# Designing a minibinder against Aeromonas glutamyl-tRNA amidotransferase

How can a binder grip a helical surface where small and hydrophobic residues lie between charged ones? Covering nonpolar surface is generally favorable, but burying a charge without a partner is costly. This site on Aeromonas glutamyl-tRNA amidotransferase poses both problems at close quarters.

The target sequence, which may be one domain of the protein: MTELSLLARIKADLLTARKARQANVVSVLNPLVAEASAPGFNDGKRESTDAEVVKVINGFISGIDLCIEKSGGKANESQEFELSLLKQYLPELMPHEELNGIIDGIISKGGYSKISDMKSIMSDLSVHAGRFDGKAAGELVKKKLLGNK

The starting binder, 92 residues long: SEEEKKEKLIDKFFKLLTKFKQNDDFSKEEYKEFLKVMIKLQKAFGVLTKKDKKKVKKQLKNVEKGNIEGAPDIIRYLGRRALYRLKKKLEQ

Co-folded model of the target and the binder:
Amino acid sequence: MTELSLLARIKADLLTARKARQANVVSVLNPLVAEASAPGFNDGKRESTDAEVVKVINGFISGIDLCIEKSGGKANESQEFELSLLKQYLPELMPHEELNGIIDGIISKGGYSKISDMKSIMSDLSVHAGRFDGKAAGELVKKKLLGNK
Amino acid sequence: SEEEKKEKLIDKFFKLLTKFKQNDDFSKEEYKEFLKVMIKLQKAFGVLTKKDKKKVKKQLKNVEKGNIEGAPDIIRYLGRRALYRLKKKLEQ
């Protein structure tokens, strides 16, 4: 096994930052590890999955975005550093054409045709969680379902 | 009112967080205020953990003894966790 879990990568980076005395990195990764570890620990003391860790990372990003909004909408240097650091752990999004094809495949395979099928389609799509923008995917699915009539 | 109290705590939290950006020059009084707001905020939203409660109370005792060593790191750690939990709660 040559690949580390996302949580293991973040923990390793935290250790590296502590040894290098990079206080600005430690200050972000330390609370991140604490929150990212909780989903798996609270569910039978297992390791959190990559999808669970991505949710926590996006939660931290959303919190920083809220601070930016409350401060007049312009990120300062500290916030830009924090966002850049957090985003490096997010998986690269799949190309739009790949996402489009996956959604088409799900719709065809499941026989989905109605907006009421949105929940099922998004559930099937969730096996790819972290590799697509959920808002963009939902809009694309909606467009396909409405355009099919 | 309970909602008015929550809004005041949120406003105070963001004001303190804004002051504490890259600034490591916290007064003893500012550090105490931050720690108190942190507990009140998380209690009001029902997200205060026993571990974080103990950490904040330990730090309040240290500050009363004049020990604020490591305060910037603790502020950043607790502030980021509180921000995350607040945002998550507001989205539910």

The binder lays its fourth helix across the target's Pro31, Phe60 and Gly63, near the acidic Glu35 and Glu82, while its first helix meets the target's Leu66, Cys67 and Lys70. Each variant is made from the best design so far and compared with it. All structures and outcomes here are computed predictions of the interface, not measurements.

## Glutamine in place of Lys21, histidine in place of Leu83

Predicted binding is reduced by this pair of swaps. In the starting binder, Lys21 only grazes the target's Asn76, while Leu83 rests against its Gly63 and Cys67. The variant has no reliable pose from which to read new contacts. Polar histidine may suit that nonpolar spot poorly, but the two swaps cannot be judged separately.

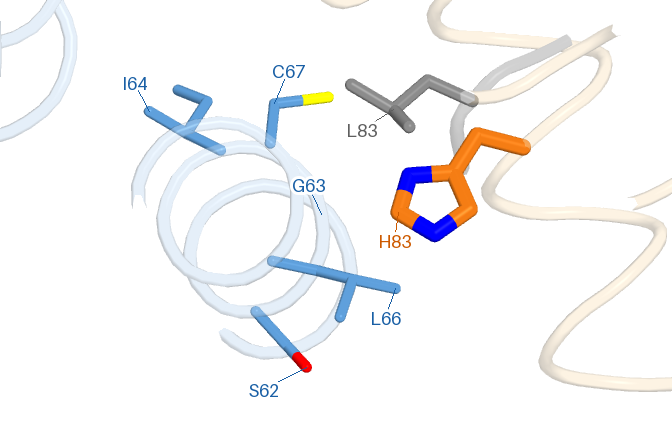
Histidine in place of binder Leu83 near target Gly63 and Cys67, with the old side chain gray, the new one orange and target residues blue. The close-ups each come from a single predicted structure, whose polar contacts are dashed; the text follows the consensus of the predictions, so the two can differ.

## Tyrosine in place of Arg85

This single swap reduces predicted binding. The binder's Arg85 forms a salt bridge with the target's Glu35, which neutral tyrosine cannot reproduce. Losing that charge pair is a plausible cause, although the variant's placement is too uncertain to show what tyrosine does instead.

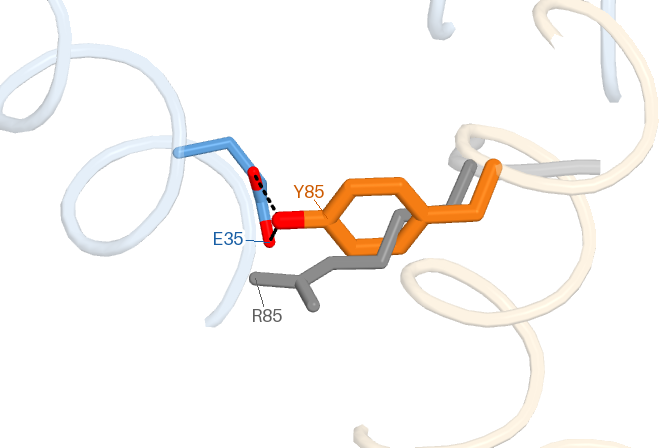
Tyrosine in place of binder Arg85, with target Glu35.

## Isoleucine in place of both Tyr84 and Arg85

Here predicted binding is greatly reduced. The binder's Tyr84 lies across the target's Glu35, Val56, Gly59 and Phe60, and Arg85 pairs with Glu35. Isoleucine has neither the ring's breadth nor the arginine's charge, so two interactions are probably weakened at once. No dependable pose emerges to confirm this.

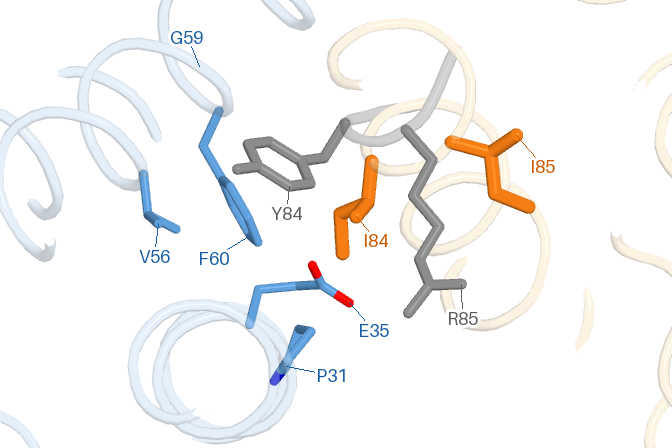
Isoleucines in place of binder Tyr84 and Arg85, with target Pro31, Glu35, Val56, Gly59 and Phe60.

## Isoleucine in place of Arg81, glutamine in place of Glu91

Together these swaps leave predicted binding sharply reduced. The binder's Arg81 lies against the target's Pro31, Ala34 and Glu35 and forms a salt bridge with the glutamate, whereas Glu91 merely brushes the target's Ser62. The arginine is the likelier loss, but that is an inference, since the swaps come together and the new pose is uncertain.

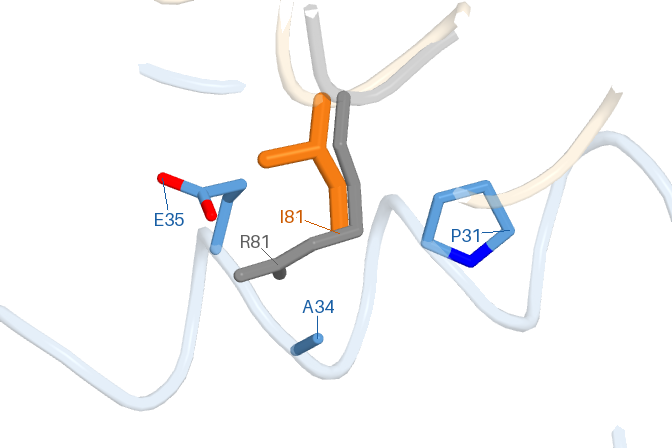
Isoleucine in place of binder Arg81, with target Pro31, Ala34 and Glu35.

## Methionine in place of Arg80

Predicted binding is greatly improved. The binder's Arg80 looks well connected: it hydrogen-bonds to the backbone of the target's Ser27, touches Ser27, Val28 and Pro31, and forms a salt bridge with Glu82. Methionine gives up the polar interactions, keeps Pro31 and reaches Phe60 and Ile64. The binder's Leu83 also gains contact with Ile64.

A flexible nonpolar chain probably suits this hydrophobic patch better than a charged group that is costly to strip of water. A salt bridge alone does not show that a residue is the best choice. Met80 is carried forward.

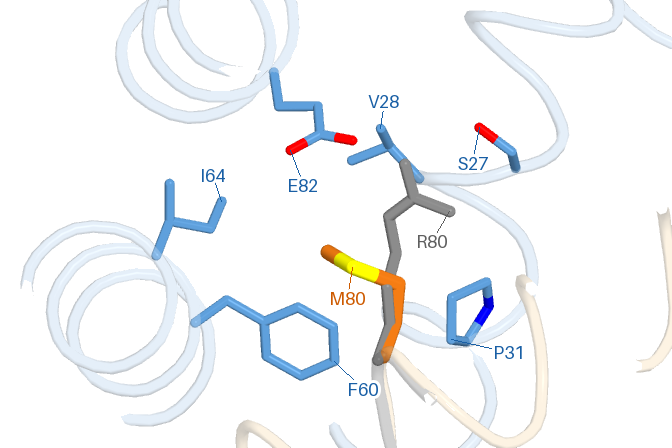
Methionine in place of binder Arg80, with target Ser27, Val28, Pro31, Phe60, Ile64 and Glu82.

## Asparagine in place of Lys21

With asparagine here, predicted binding is reduced. In the Met80 design, the binder's Lys21 forms a salt bridge with the target's Glu82. The shorter, neutral asparagine makes only glancing contact with Cys67, Asn76 and Gln79.

Other binder contacts shift too: Arg76 picks up the target's Ser78 and Glu82, Leu17 meets Cys67, and Leu83 loses Ile64. The setback may reflect this rearrangement as much as the missing lysine, which stays in the design.

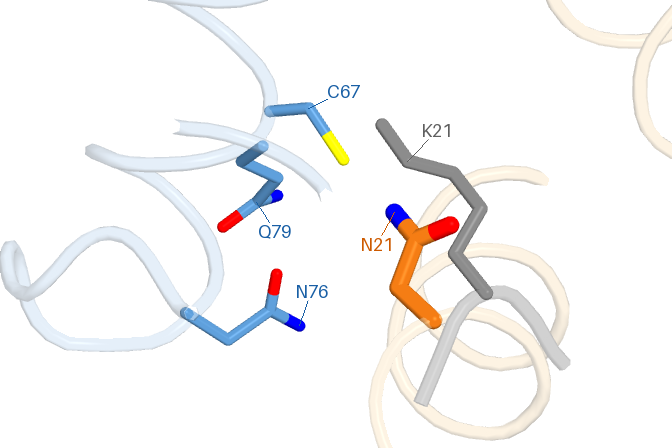
Asparagine in place of binder Lys21, with the old binder laid onto the new pose, near target Cys67, Asn76 and Gln79.

## Histidine in place of Phe26

The swap improves predicted binding. Position 26 sits in a binder loop, and neither ring makes lasting contact with the target, so the contacts do not explain the gain. His26 joins Met80 in the best design so far.

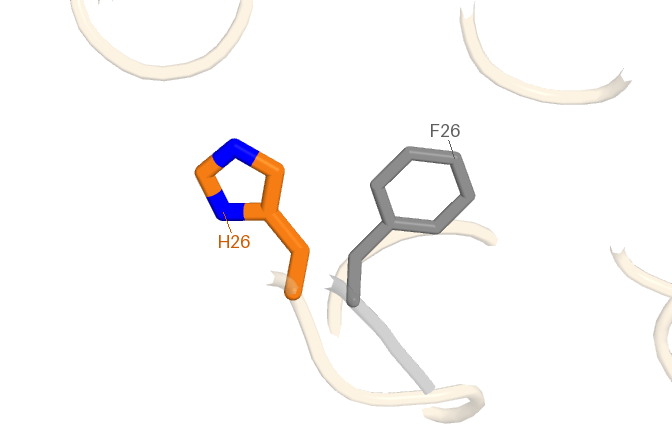
Histidine in place of binder Phe26, with no target residue close enough to draw.

## Valine in place of Pro72

Predicted binding is essentially unchanged. Position 72 belongs to the binder's fourth helix, but neither proline nor valine consistently touches the target. The two residues constrain the backbone differently, with no evident consequence here, and proline stays.

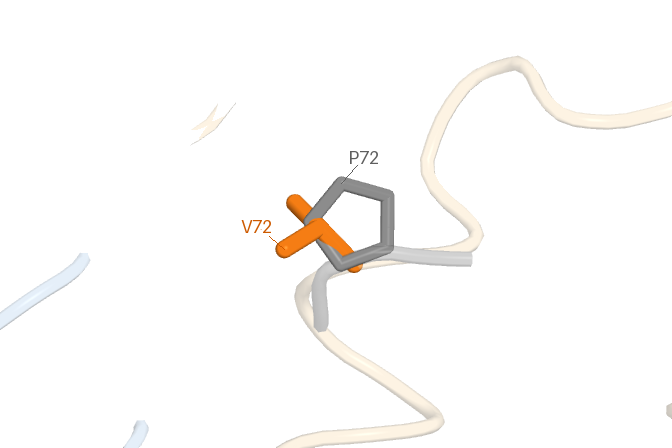
Valine in place of binder Pro72, with no target residue near enough to show.

## Valine in place of Phe14, alanine in place of Lys87

These two swaps bring improved predicted binding. The binder's Phe14 touches the target's Leu66, Cys67 and Lys70, and valine keeps the last two. Lys87 lies against the target's Ser62 and Gly63, and alanine keeps only Ser62.

Meanwhile, the binder's Leu86 gains contact with Leu66 and its Leu83 with Cys67, while its Arg76 leaves Ser27. Smaller side chains may let the neighboring leucines settle against the target helix. Neither swap can be credited alone, and both are carried forward.

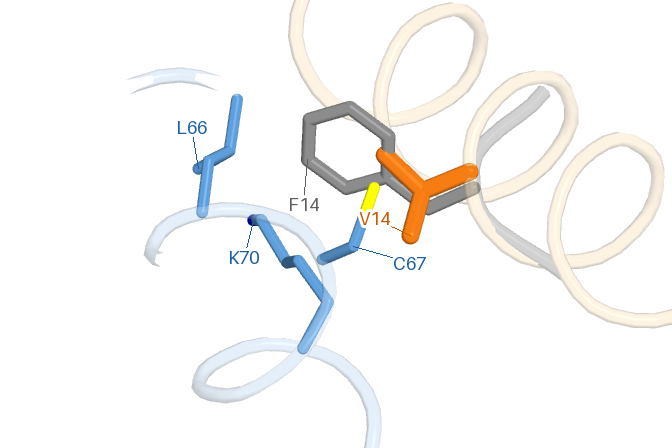
Valine in place of binder Phe14, with target Leu66, Cys67 and Lys70.

## Asparagine in place of Lys21, alongside Val14, His26 and Ala87

In this setting, predicted binding is about the same. The binder again loses its salt bridge to the target's Glu82, and asparagine just skims Ser78 and Glu82. This time no wider change in contacts follows, which suggests that the lysine's value depends on the rest of the design. Lys21 is retained.

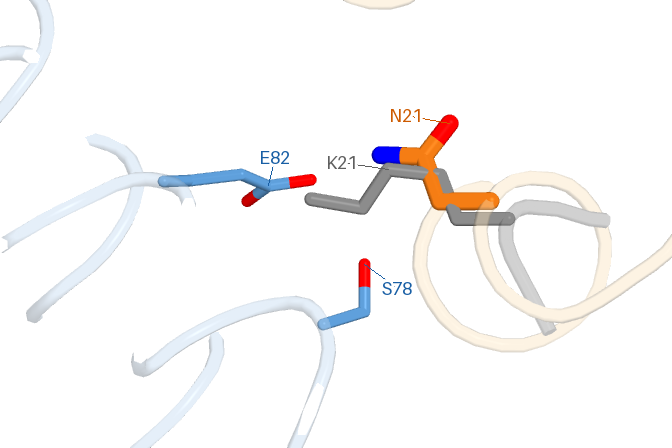
Asparagine in place of binder Lys21, with target Ser78 and Glu82.

## Lysine in place of Glu91

Reversing this charge leaves predicted binding practically unchanged. Near the end of the binder's fourth helix, Glu91 now hydrogen-bonds to the target's Ser62, and lysine does likewise. A serine hydroxyl can both donate and accept hydrogen bonds, which may explain the tolerance. Glutamate stays.

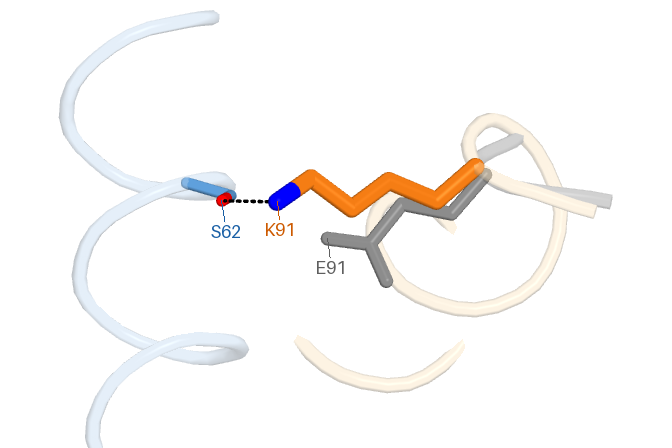
Lysine in place of binder Glu91, with target Ser62.

## Valine in place of Tyr84

The variant shows reduced predicted binding. Valine keeps the tyrosine's contacts with the target's Glu35 and Phe60 but loses Val56 and Gly59. Elsewhere in the binder, Val14 takes over Leu66 from Leu86, and Arg85 lies closer against Glu35.

Glycine has no side chain, so Gly59 leaves an open surface that a flat ring can cover. A short, branched residue probably cannot span it, which also fits the earlier variant with isoleucine here. Tyr84 is kept.

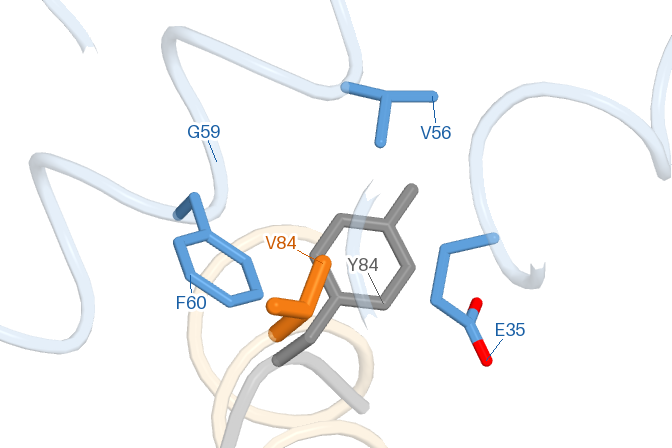
Valine in place of binder Tyr84, with target Glu35, Val56, Gly59 and Phe60.

## Histidine in place of Arg81

Predicted binding is reduced. Histidine touches and hydrogen-bonds to the target's Glu35, but the salt bridge is gone, as are the contacts with Pro31 and Ala34. The binder's Tyr77 also loses Ala34 and its Met80 loses Phe60, although its Arg76 regains Ser27.

Arginine appears to supply both a long chain for packing and a charged tip for Glu35. Neither isoleucine nor the mostly neutral histidine offers that combination, and Arg81 stays.

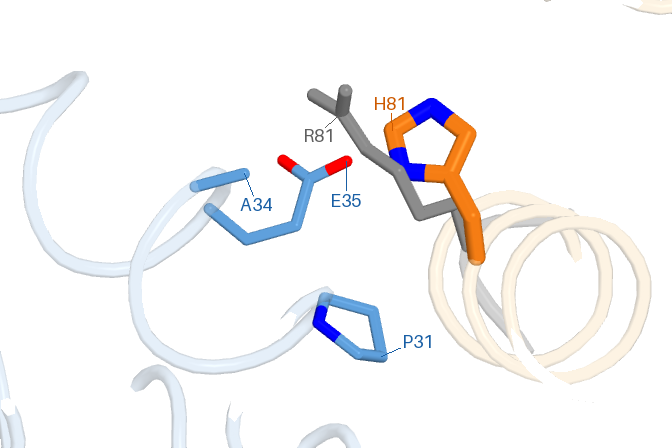
Histidine in place of binder Arg81, with target Pro31, Ala34 and Glu35.

## Asparagine in place of Glu7

This swap leaves predicted binding effectively unchanged. Glu7, in the binder's first helix, forms a salt bridge with the target's Lys70, while asparagine makes no persistent contact. In the best design so far, the binder's Asp11 also pairs with Lys70, which may make Glu7 dispensable. The swap is not adopted.

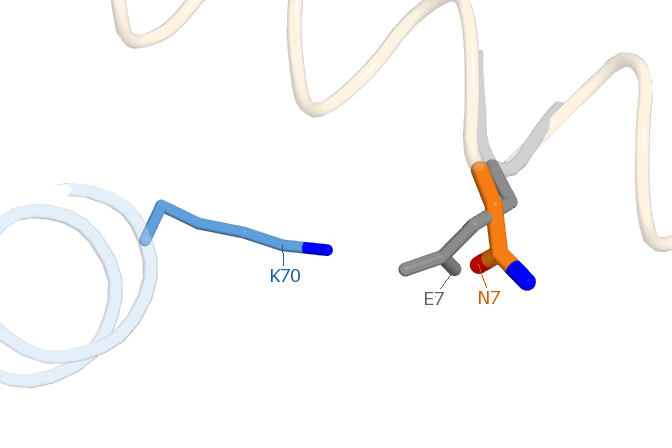
Asparagine in place of binder Glu7, with target Lys70.

## Methionine in place of Leu83

Predicted binding is much the same with either residue. Methionine preserves the leucine's contacts with the target's Gly63 and Cys67 and adds Phe60 and Ile64. Its extra reach may be offset by the cost of ordering a more flexible chain. Leu83 remains.

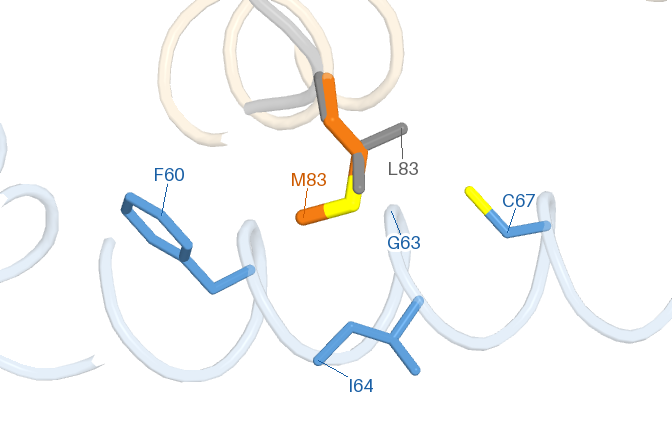
Methionine in place of binder Leu83, with target Phe60, Gly63, Ile64 and Cys67.

## The resulting design

The best design overall carries Val14, His26, Met80 and Ala87. Its interface is confidently modelled, and its predicted binding is greatly improved over the start.

Its sequence: SEEEKKEKLIDKFVKLLTKFKQNDDHSKEEYKEFLKVMIKLQKAFGVLTKKDKKKVKKQLKNVEKGNIEGAPDIIRYLGMRALYRLAKKLEQ

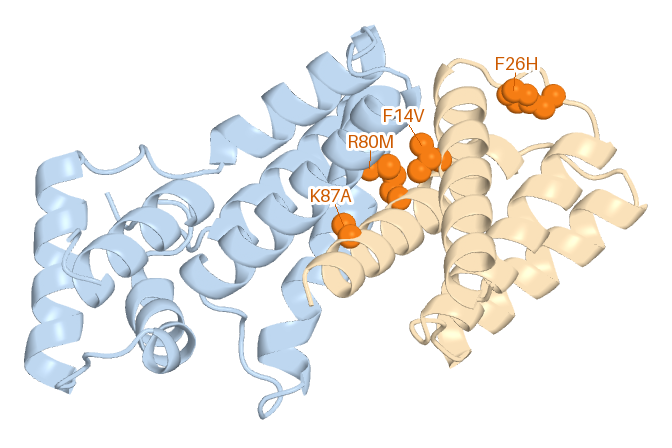
The whole final complex, with the target pale blue, the binder pale orange and side chains that differ from the start as orange spheres.

## What this target wants from a binder

The predictions favor a nonpolar center on the binder's fourth helix: methionine at 80 against the target's Pro31 and Phe60, leucine or methionine at 83 over Gly63 and Cys67, and a broad ring at 84 across Val56, Gly59 and Phe60. The binder's Tyr77 and Leu86 extend this packing, though neither is varied here.

Beside that center, they favor arginines at binder positions 81 and 85, facing the target's Glu35. Small residues at 14 and 87 are favored as a pair, and histidine at 26 helps for reasons the contacts do not reveal. The charges at binder positions 7 and 91 matter little, and the value of Lys21 depends on its setting.

The predictions argue against arginine at 80, against a short, branched residue at 84, and against removing either positive charge that meets Glu35.